Side-chain swaps in a minibinder against a viral endonuclease

The target was a viral endonuclease, or possibly a single domain of one.

Target sequence: MAKTAEKNLWNSMRTALKVFGADLHYTRIENSVSDGFPDVETSLLLSGVNYGATFELKTAGRPVHFETPVAVKIRPGQIRWLGKRWKVRGSAWILLQVGSGHDLARFLIPGYLAAEVSEGRTEKWLEDHSVCKPKDPLDRIVNIGSTWRWHED

Starting binder sequence: GYNVDIDFYRDKDDPDIYVIKYNGEEAFLNYDEDKEIYMLFAPPDFFSKDNTELNKELLKKIFKALEKEEGKEIESIIVVIGDIEIEVPKVN

A model of the two together, with the target as the first chain:
């Protein structure tokens, strides 16, 4: 079930976030009343600068064939919220975990691509549009998500 | 033996998740319905890298607390640290 897999992703995330200690403040938002609000909001202090980010947590099974789109449900309200936040240069992300166990992969997708993700995209497409590597640890993913829009490559 | 002290209580945001506090660290324990087993999500420093006896005492306390809360015997759990998952049997 998607809810169990998302709970597992959240638990993994919060154990990984301990490496930031007092430099990170985060909130898990479980209120179902808000249309499109993100699951996790973070505030991360790096070298005296505060970086805010949000992470919409999604999980999906891995398709048997690599050409088959990954089935991800993103609600229309979530798509609108992510797009609006991105438009004002907010760091709003989809954190998508595909598969489970030792072969899982994680993709950090810019929020403005939420409609594309919801329509179904292959794992190749997800990897190509992710700003993190599939095996990046979750603390690195949060660091990337917090700072990516403010750093030059 | 080792004197291991843990706090074991329900998560404030999701009462189906148990929180274990040990030595300033937190681990999270929840039932995975698909795998039909409890999963313990632990930060990297939660278990000792080289003190197996300390880890056994910690796991013993966790199993005892979980069994007390669930009212049934728990034969094993899956421990998750980063991307590693290991099924561990109940410690005496």
């Amino acid at each position: 079930m998607a809810k169990t897999a998302e709970k597992n992703l959240w638990n993994s995330m919060r154990t990984a976030l301990k490496v930031f200690g007092a430099d990170l403040h985060y909130t898990r938002i479980e209120n179902s009343v808000s249309d499109g609000f993100p699951d996790v909001e973070t505030s991360l202090l790096l070298s005296g600068v505060n970086y805010g980010a949000t992470f919409e947590l999604k999980t999906a099974g891995r398709p048997v064939h690599f050409e088959t789109p990954v089935a991800v449900k993103i609600r229309p309200g979530q798509i609108r919220w992510l797009g609006k936040r991105w438009k004002v240069r907010g760091s709003a992300w989809i954190l998508l975990q595909v598969g489970s166990g030792h072969d899982l992969a994680r993709f950090l997708i810019p929020g403005y691509l939420a409609a594309e993700v919801s329509e179904g995209r292959t794992e190749k497409w997800l990897e190509d549009h992710s700003v993190c590597k599939p095996k990046d640890p979750l603390d690195r993913i949060v660091n990337i998500g917090s700072t990516w829009r403010w750093h030059e490559d | 033996g080792y004197n291991v002290d843990i706090d074991f209580y329900r998560d404030k945001d999701d009462p189906d998740i148990y929180v274990i506090k040990y030595n300033g660290e937190e681990a999270f324990l929840n039932y995975d319905e698909d795998k039909e087993i409890y999963m313990l999500f632990a930060p990297p420093d939660f278990f000792s890298k080289d003190n197996t006896e300390l880890n056994k005492e910690l796991l013993k306390k966790i199993f005892k607390a979980l069994e007390k809360e669930e009212g049934k015997e728990i034969e094993s759990i899956i421990v998750v640290i980063g991307d590693i998952e290991i099924e561990v049997p109940k410690v005496n």

All structures described here, and all gains, losses and neutral effects, were estimated by computation rather than measured.

1. In the F41E variant, recognition of the target was predicted to be far poorer. In the starting binder, which served as the first baseline, F41 projected from the fourth strand and lay against N8, N11 and S12 on a target helix. With glutamate there, the complex could not be modelled with confidence, so no new contacts could be assigned. The loss of a broad aromatic face, together with the cost of burying a charge, was a plausible cause.

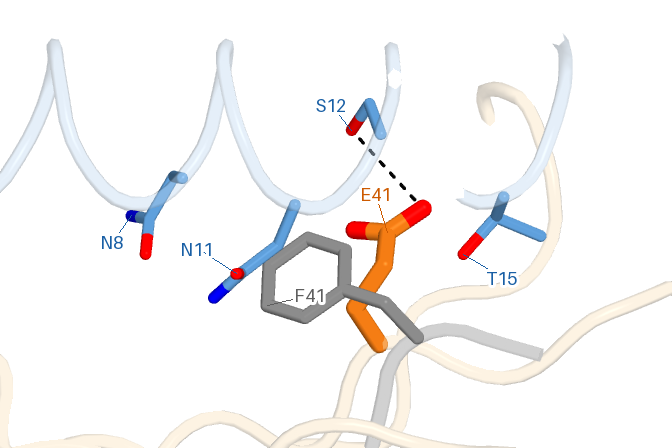
The F41E swap beside target N8, N11, S12 and T15, with the old side chain in gray, the new one in orange and target residues in blue. Dashes in these pictures mark polar contacts in a single prediction; a bond that most other predictions lack is treated as absent in the text.

2. In silico, F41T lowered affinity for the target. Threonine still met target N11 and S12 but no longer reached N8, probably because its short, branched side chain covered less of the helix than the ring had. A new contact between binder D34 and target M1 did not make up the difference.

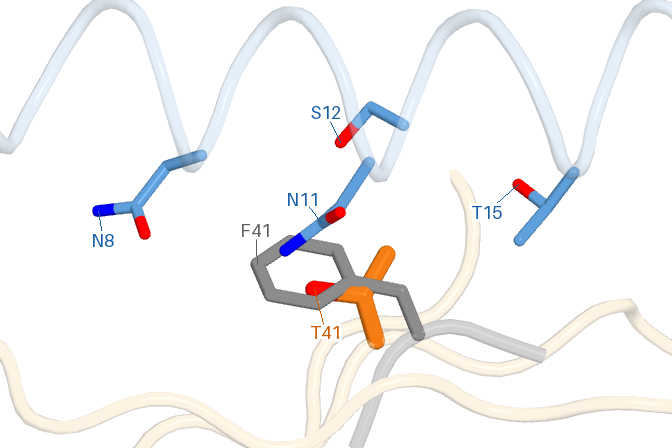
The F41T swap with target N8, N11, S12 and T15.

3. D34E was expected to leave the strength of the complex essentially unchanged, and it was not retained. Binder D34, in a loop, had no consistent partner, and the longer glutamate only grazed target M1. Elsewhere, binder D14 settled against target K7, while binder I17 lost its contact with K7 and binder E26 its salt bridge to target K18. These shifts had no evident net effect.

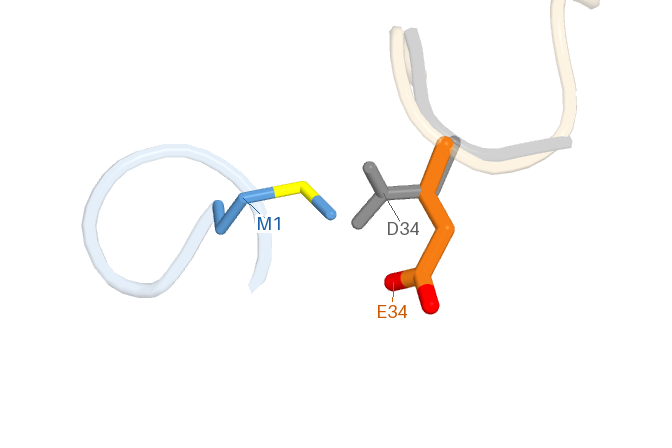
The D34E swap with target M1.

4. The I17L variant was predicted to recognize the target less well. From the binder's second strand, I17 had rested against target K7, whereas leucine only brushed target N11 and R14. The salt bridge from binder D11 to R14 also disappeared. Because the two isomers have the same size and similar hydrophobicity, the result suggested that side-chain shape mattered here.

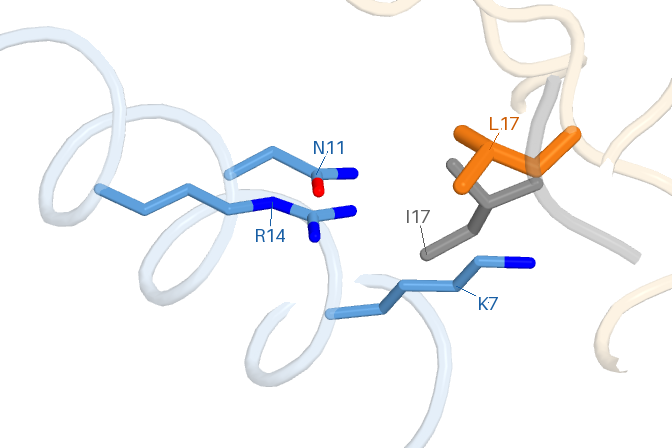
The I17L swap with target K7, N11 and R14.

5. Modelled affinity fell sharply with F41N. No reliable bound arrangement emerged to replace the one in which the ring covered target N8, N11 and S12. Asparagine is neutral, so charge alone could not account for the sensitivity of this position. The target residues were themselves polar, yet they appeared to suit a flat, nonpolar partner better than a small amide.

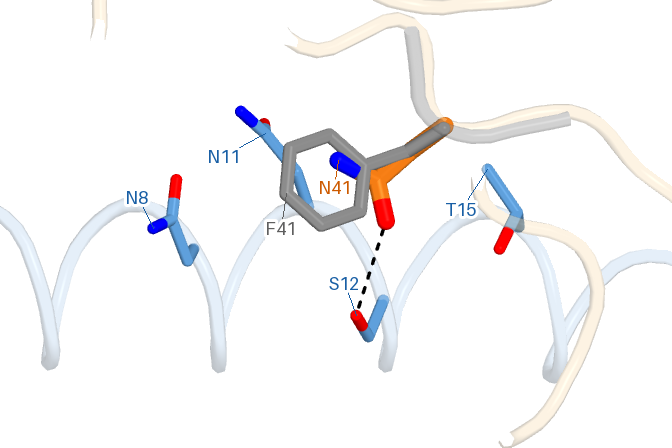
The F41N swap with target N8, N11, S12 and T15.

6. M39H was expected to weaken the complex. Binder M39, on the fourth strand, made only glancing contact with target N8, and histidine kept no stable contact at all. Binder I17 also came away from target K7. The flexible methionine may have supported neighbouring side chains in a way that the stiffer, more polar histidine could not.

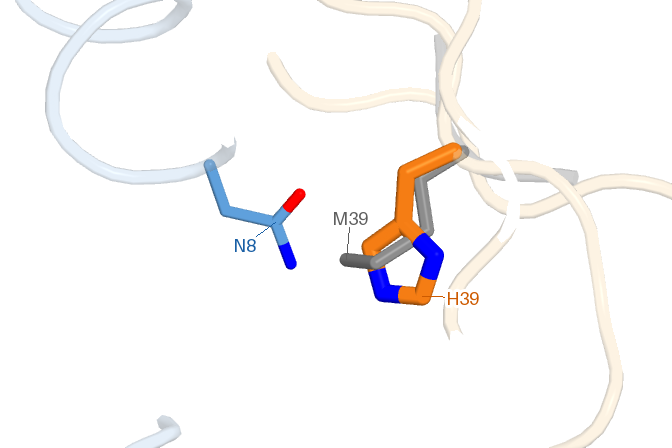
The M39H swap with target N8.

7. In the E33A variant, predicted recognition was intact but no better, and the baseline was kept. This binder loop position lay at the fringe of target T4, whether it held glutamate or alanine. Since removing the carboxylate made little difference, its charge seemed to contribute little to the interface.

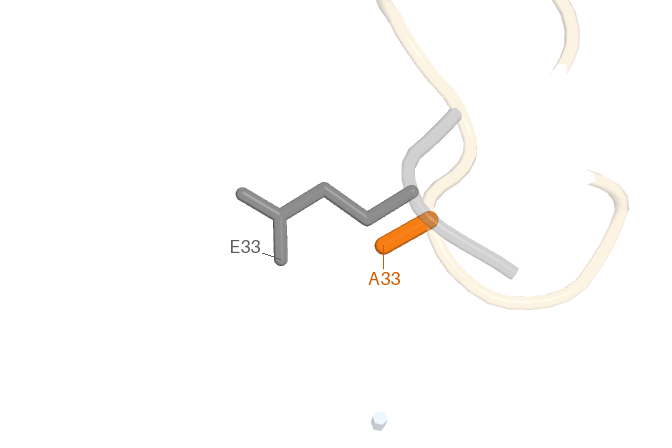
The E33A swap, with no target residue near enough to be drawn.

8. In silico, I17S reduced affinity. Serine retained only a faint contact with target K7, presumably because it lacked the hydrocarbon bulk with which isoleucine met the lysine's aliphatic stem. New contacts from binder D14 to K7 and from binder D34 to target M1 did not compensate. As with leucine, a poorer fit against K7 accompanied a poorer prediction.

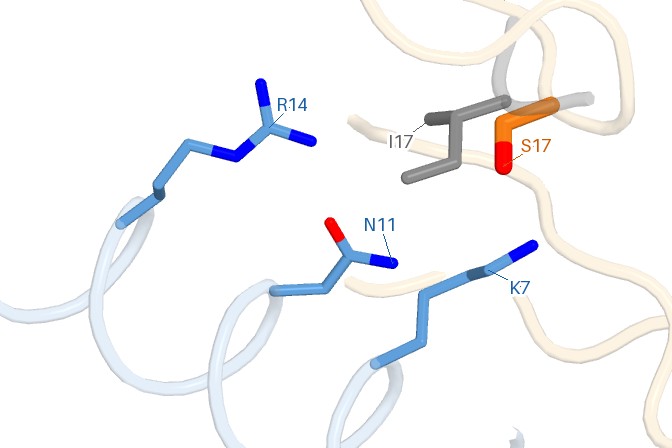
The I17S swap with target K7, N11 and R14.

9. D11E was expected to strengthen the complex, and this candidate became the baseline. Both acids formed a salt bridge from a binder loop to target R14. The extra methylene of glutamate may have let the carboxylate meet the arginine with less strain. The gain came even though binder E26 lost its salt bridge to target K18, which suggested that this pairing was dispensable.

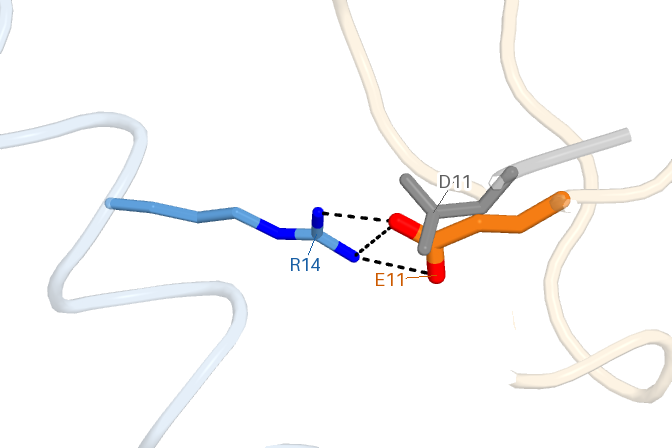
The D11E swap with target R14.

10. With T52P added to the new baseline, predicted recognition of the target stayed about the same. The position lay in the binder's first helix, and neither residue made lasting contact with the target. Proline often disturbs helices, but any such effect here did not register at the interface. The swap was not carried forward.

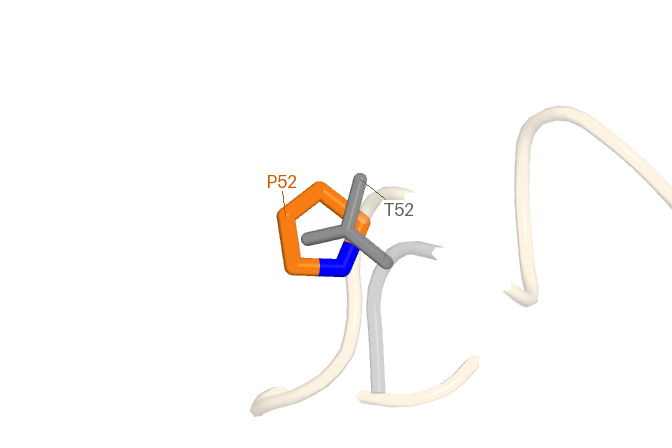
The T52P swap, with no target residue within drawing range.

11. G82E raised the computed affinity and joined D11E in the baseline. Neither glycine nor glutamate at this binder loop position touched the target consistently, so the contacts did not explain the gain. Glutamate might have restricted a flexible loop or added a longer-range attraction to basic target residues, but both ideas remained conjecture.

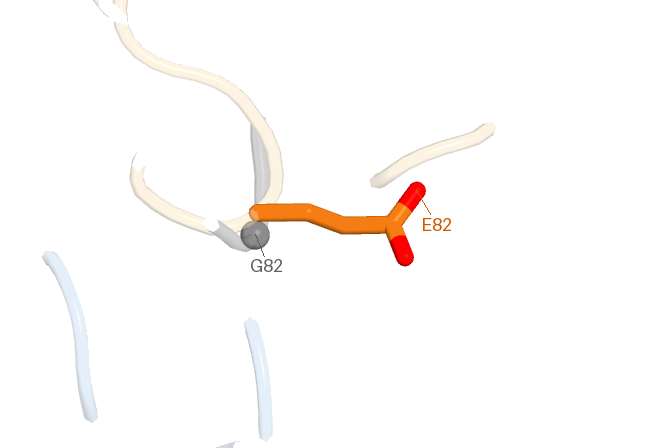
The G82E swap, with no target residue close enough to appear.

12. F41E, now made in the baseline carrying D11E and G82E, was expected to weaken the complex greatly. This time the glutamate could be placed, lying against target N11 and S12 and hydrogen bonding to S12, but the contact with target N8 was gone. Binder F28 also lost touch with target T15, while binder E85 met target G101. The new hydrogen bond appeared to be a poor exchange for the packing of the ring.

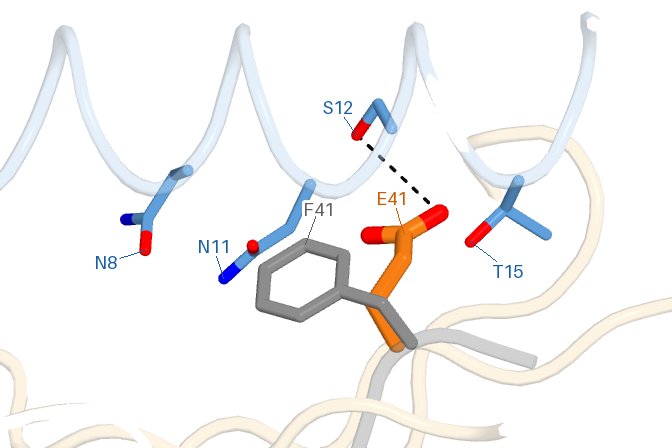
The F41E swap in the updated baseline, with target N8, N11, S12 and T15.

13. In the D32A variant, recognition was predicted to be poorer. From the binder's third strand, D32 had nestled against target T4 and hydrogen bonded to target N8. Alanine, which has no side-chain acceptor, only skimmed both residues. The aspartate thus seemed to supply both a close fit and a polar anchor near the start of the target helix.

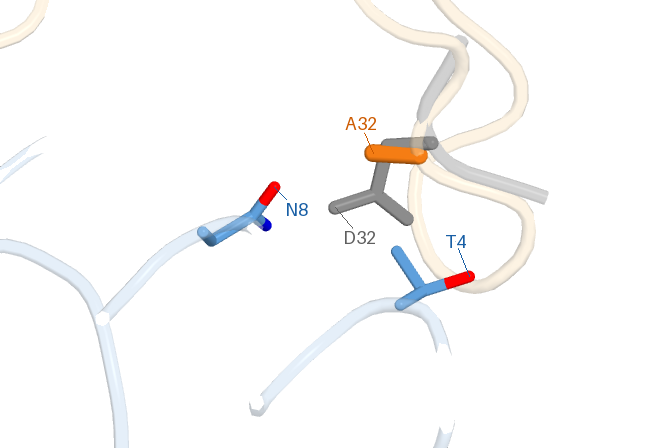
The D32A swap with target T4 and N8.

14. In silico, D32E lowered affinity. Glutamate preserved the charge and the hydrogen bond to target N8 but gave up the packing against target T4. Taken with the alanine candidate, this implied that the site needed the compact reach of aspartate as well as its chemistry. The same lengthening that had helped at binder position 11 was unfavorable here.

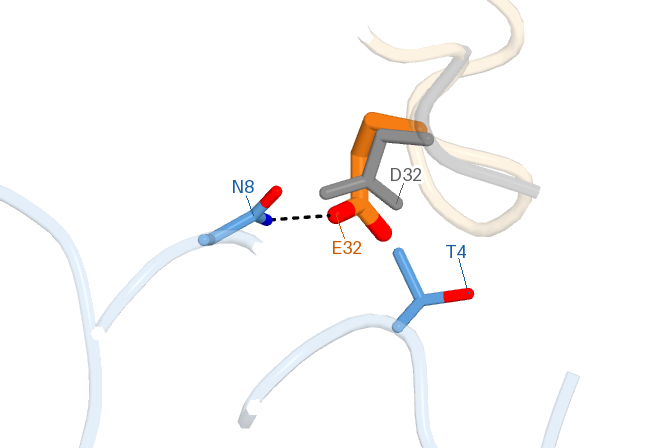
The D32E swap with target T4 and N8.

15. Y31W was expected to have little effect on the complex, and it was not adopted. Tyrosine and tryptophan both made only marginal contact with target T4. Neighbouring side chains on a strand generally point to opposite faces, so position 31 probably faced away from the binder surface formed by N30 and D32, where a larger ring had little to gain.

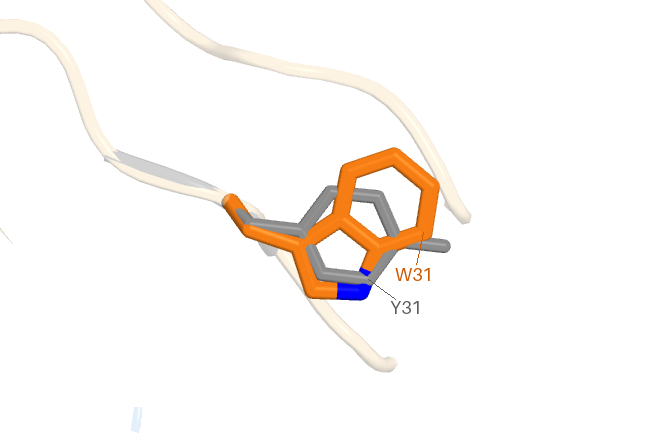
The Y31W swap, with no target residue near enough to be shown.

16. The F41M variant showed far poorer predicted recognition. Methionine kept the contacts with target N8 and N11 but not with S12. Hydrophobicity alone therefore seemed insufficient, and none of the replacements tried here reproduced the ring's full coverage of the helix. Why threonine had been penalized less heavily than the others was not clear from the contacts.

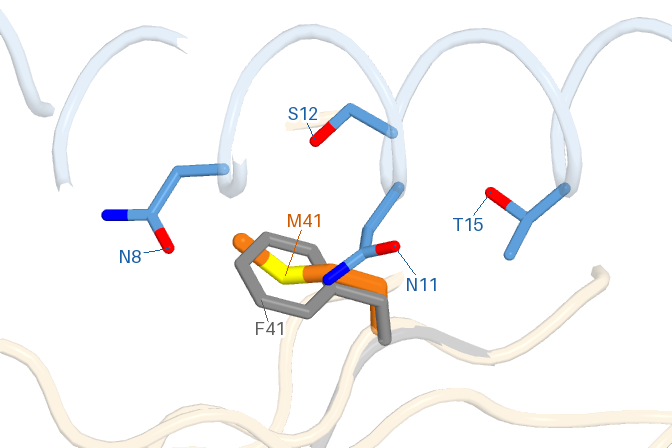
The F41M swap with target N8, N11, S12 and T15.

17. Computed affinity declined with I17F. Phenylalanine remained against target K7 and extended to target W10 and N11, but binder D14 lost its salt bridge to K7 and binder N30 no longer packed against that lysine. The larger ring may have disturbed the arrangement around K7, so that broader contact at one position came at the expense of its neighbours.

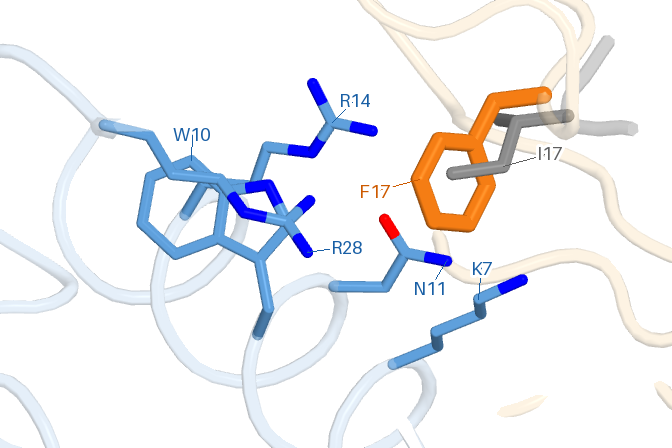
The I17F swap with target K7, W10, N11, R14 and R28.

18. N30E was expected to weaken the complex severely. On the binder's third strand, N30 had lain against target K7 and hydrogen bonded to target N8. Glutamate stayed against K7, adding a salt bridge to it and a hydrogen bond to target N11, but the bond to N8 was lost, as was the contact between binder I17 and K7. The new pairings apparently could not offset these losses and the likely cost of partly burying a charge.

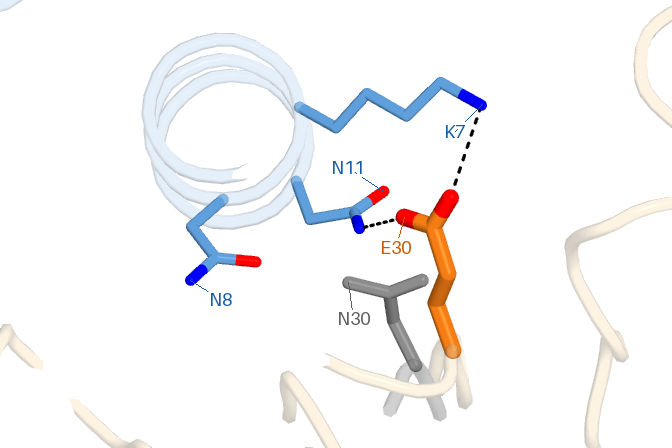
The N30E swap with target K7, N8 and N11.

The best design overall combined D11E and G82E. It was predicted to bind far better than the starting binder, and its interface was modelled with confidence.

Final binder sequence: GYNVDIDFYREKDDPDIYVIKYNGEEAFLNYDEDKEIYMLFAPPDFFSKDNTELNKELLKKIFKALEKEEGKEIESIIVVIEDIEIEVPKVN

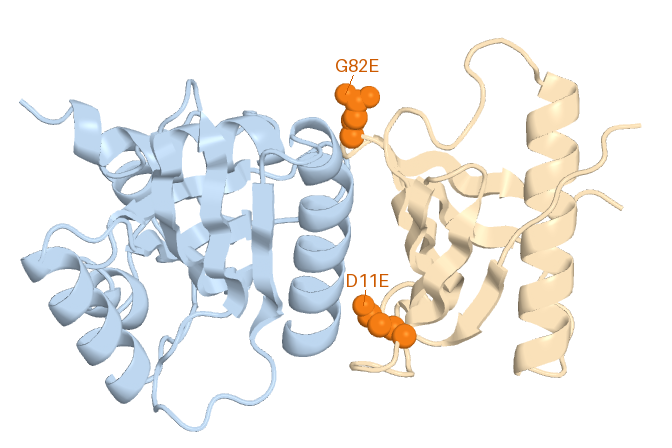
The final complex, with the target in pale blue, the binder in pale orange and the side chains that differ from the start as orange spheres.

Overall, the predictions favored a binder that laid its strands against the target's helical surface from T4 to K18. Aromatic side chains covered the middle of this surface, with binder F41 over target N8, N11 and S12, and binder F28 over target N11, R14 and T15. Beside them, binder I17 offered a β-branched hydrophobe to target K7, while the short polar side chains of binder N30 and D32 hydrogen bonded to target N8 and fitted against target K7 and T4, respectively. Methionine was preferred to histidine at binder position 39, and binder P43 rested on target T15 and K18.

Around this core, the models placed acidic loop residues opposite basic ones on the target: binder E11 with R14, D14 and D16 with K7, and D83 with R106. Glutamate was favored at binder position 11 and, without a clear structural reason, at 82. The contributions of binder F28, P43, D14, D16 and D83 were not tested by swaps, and the swaps tried at 31, 33, 34 and 52 made little difference. The predictions argued against replacing the ring at binder position 41, changing the size or branching at 17, trimming or lengthening the aspartate at 32, and putting glutamate at 30, even where a swap offered a new salt bridge or hydrogen bond.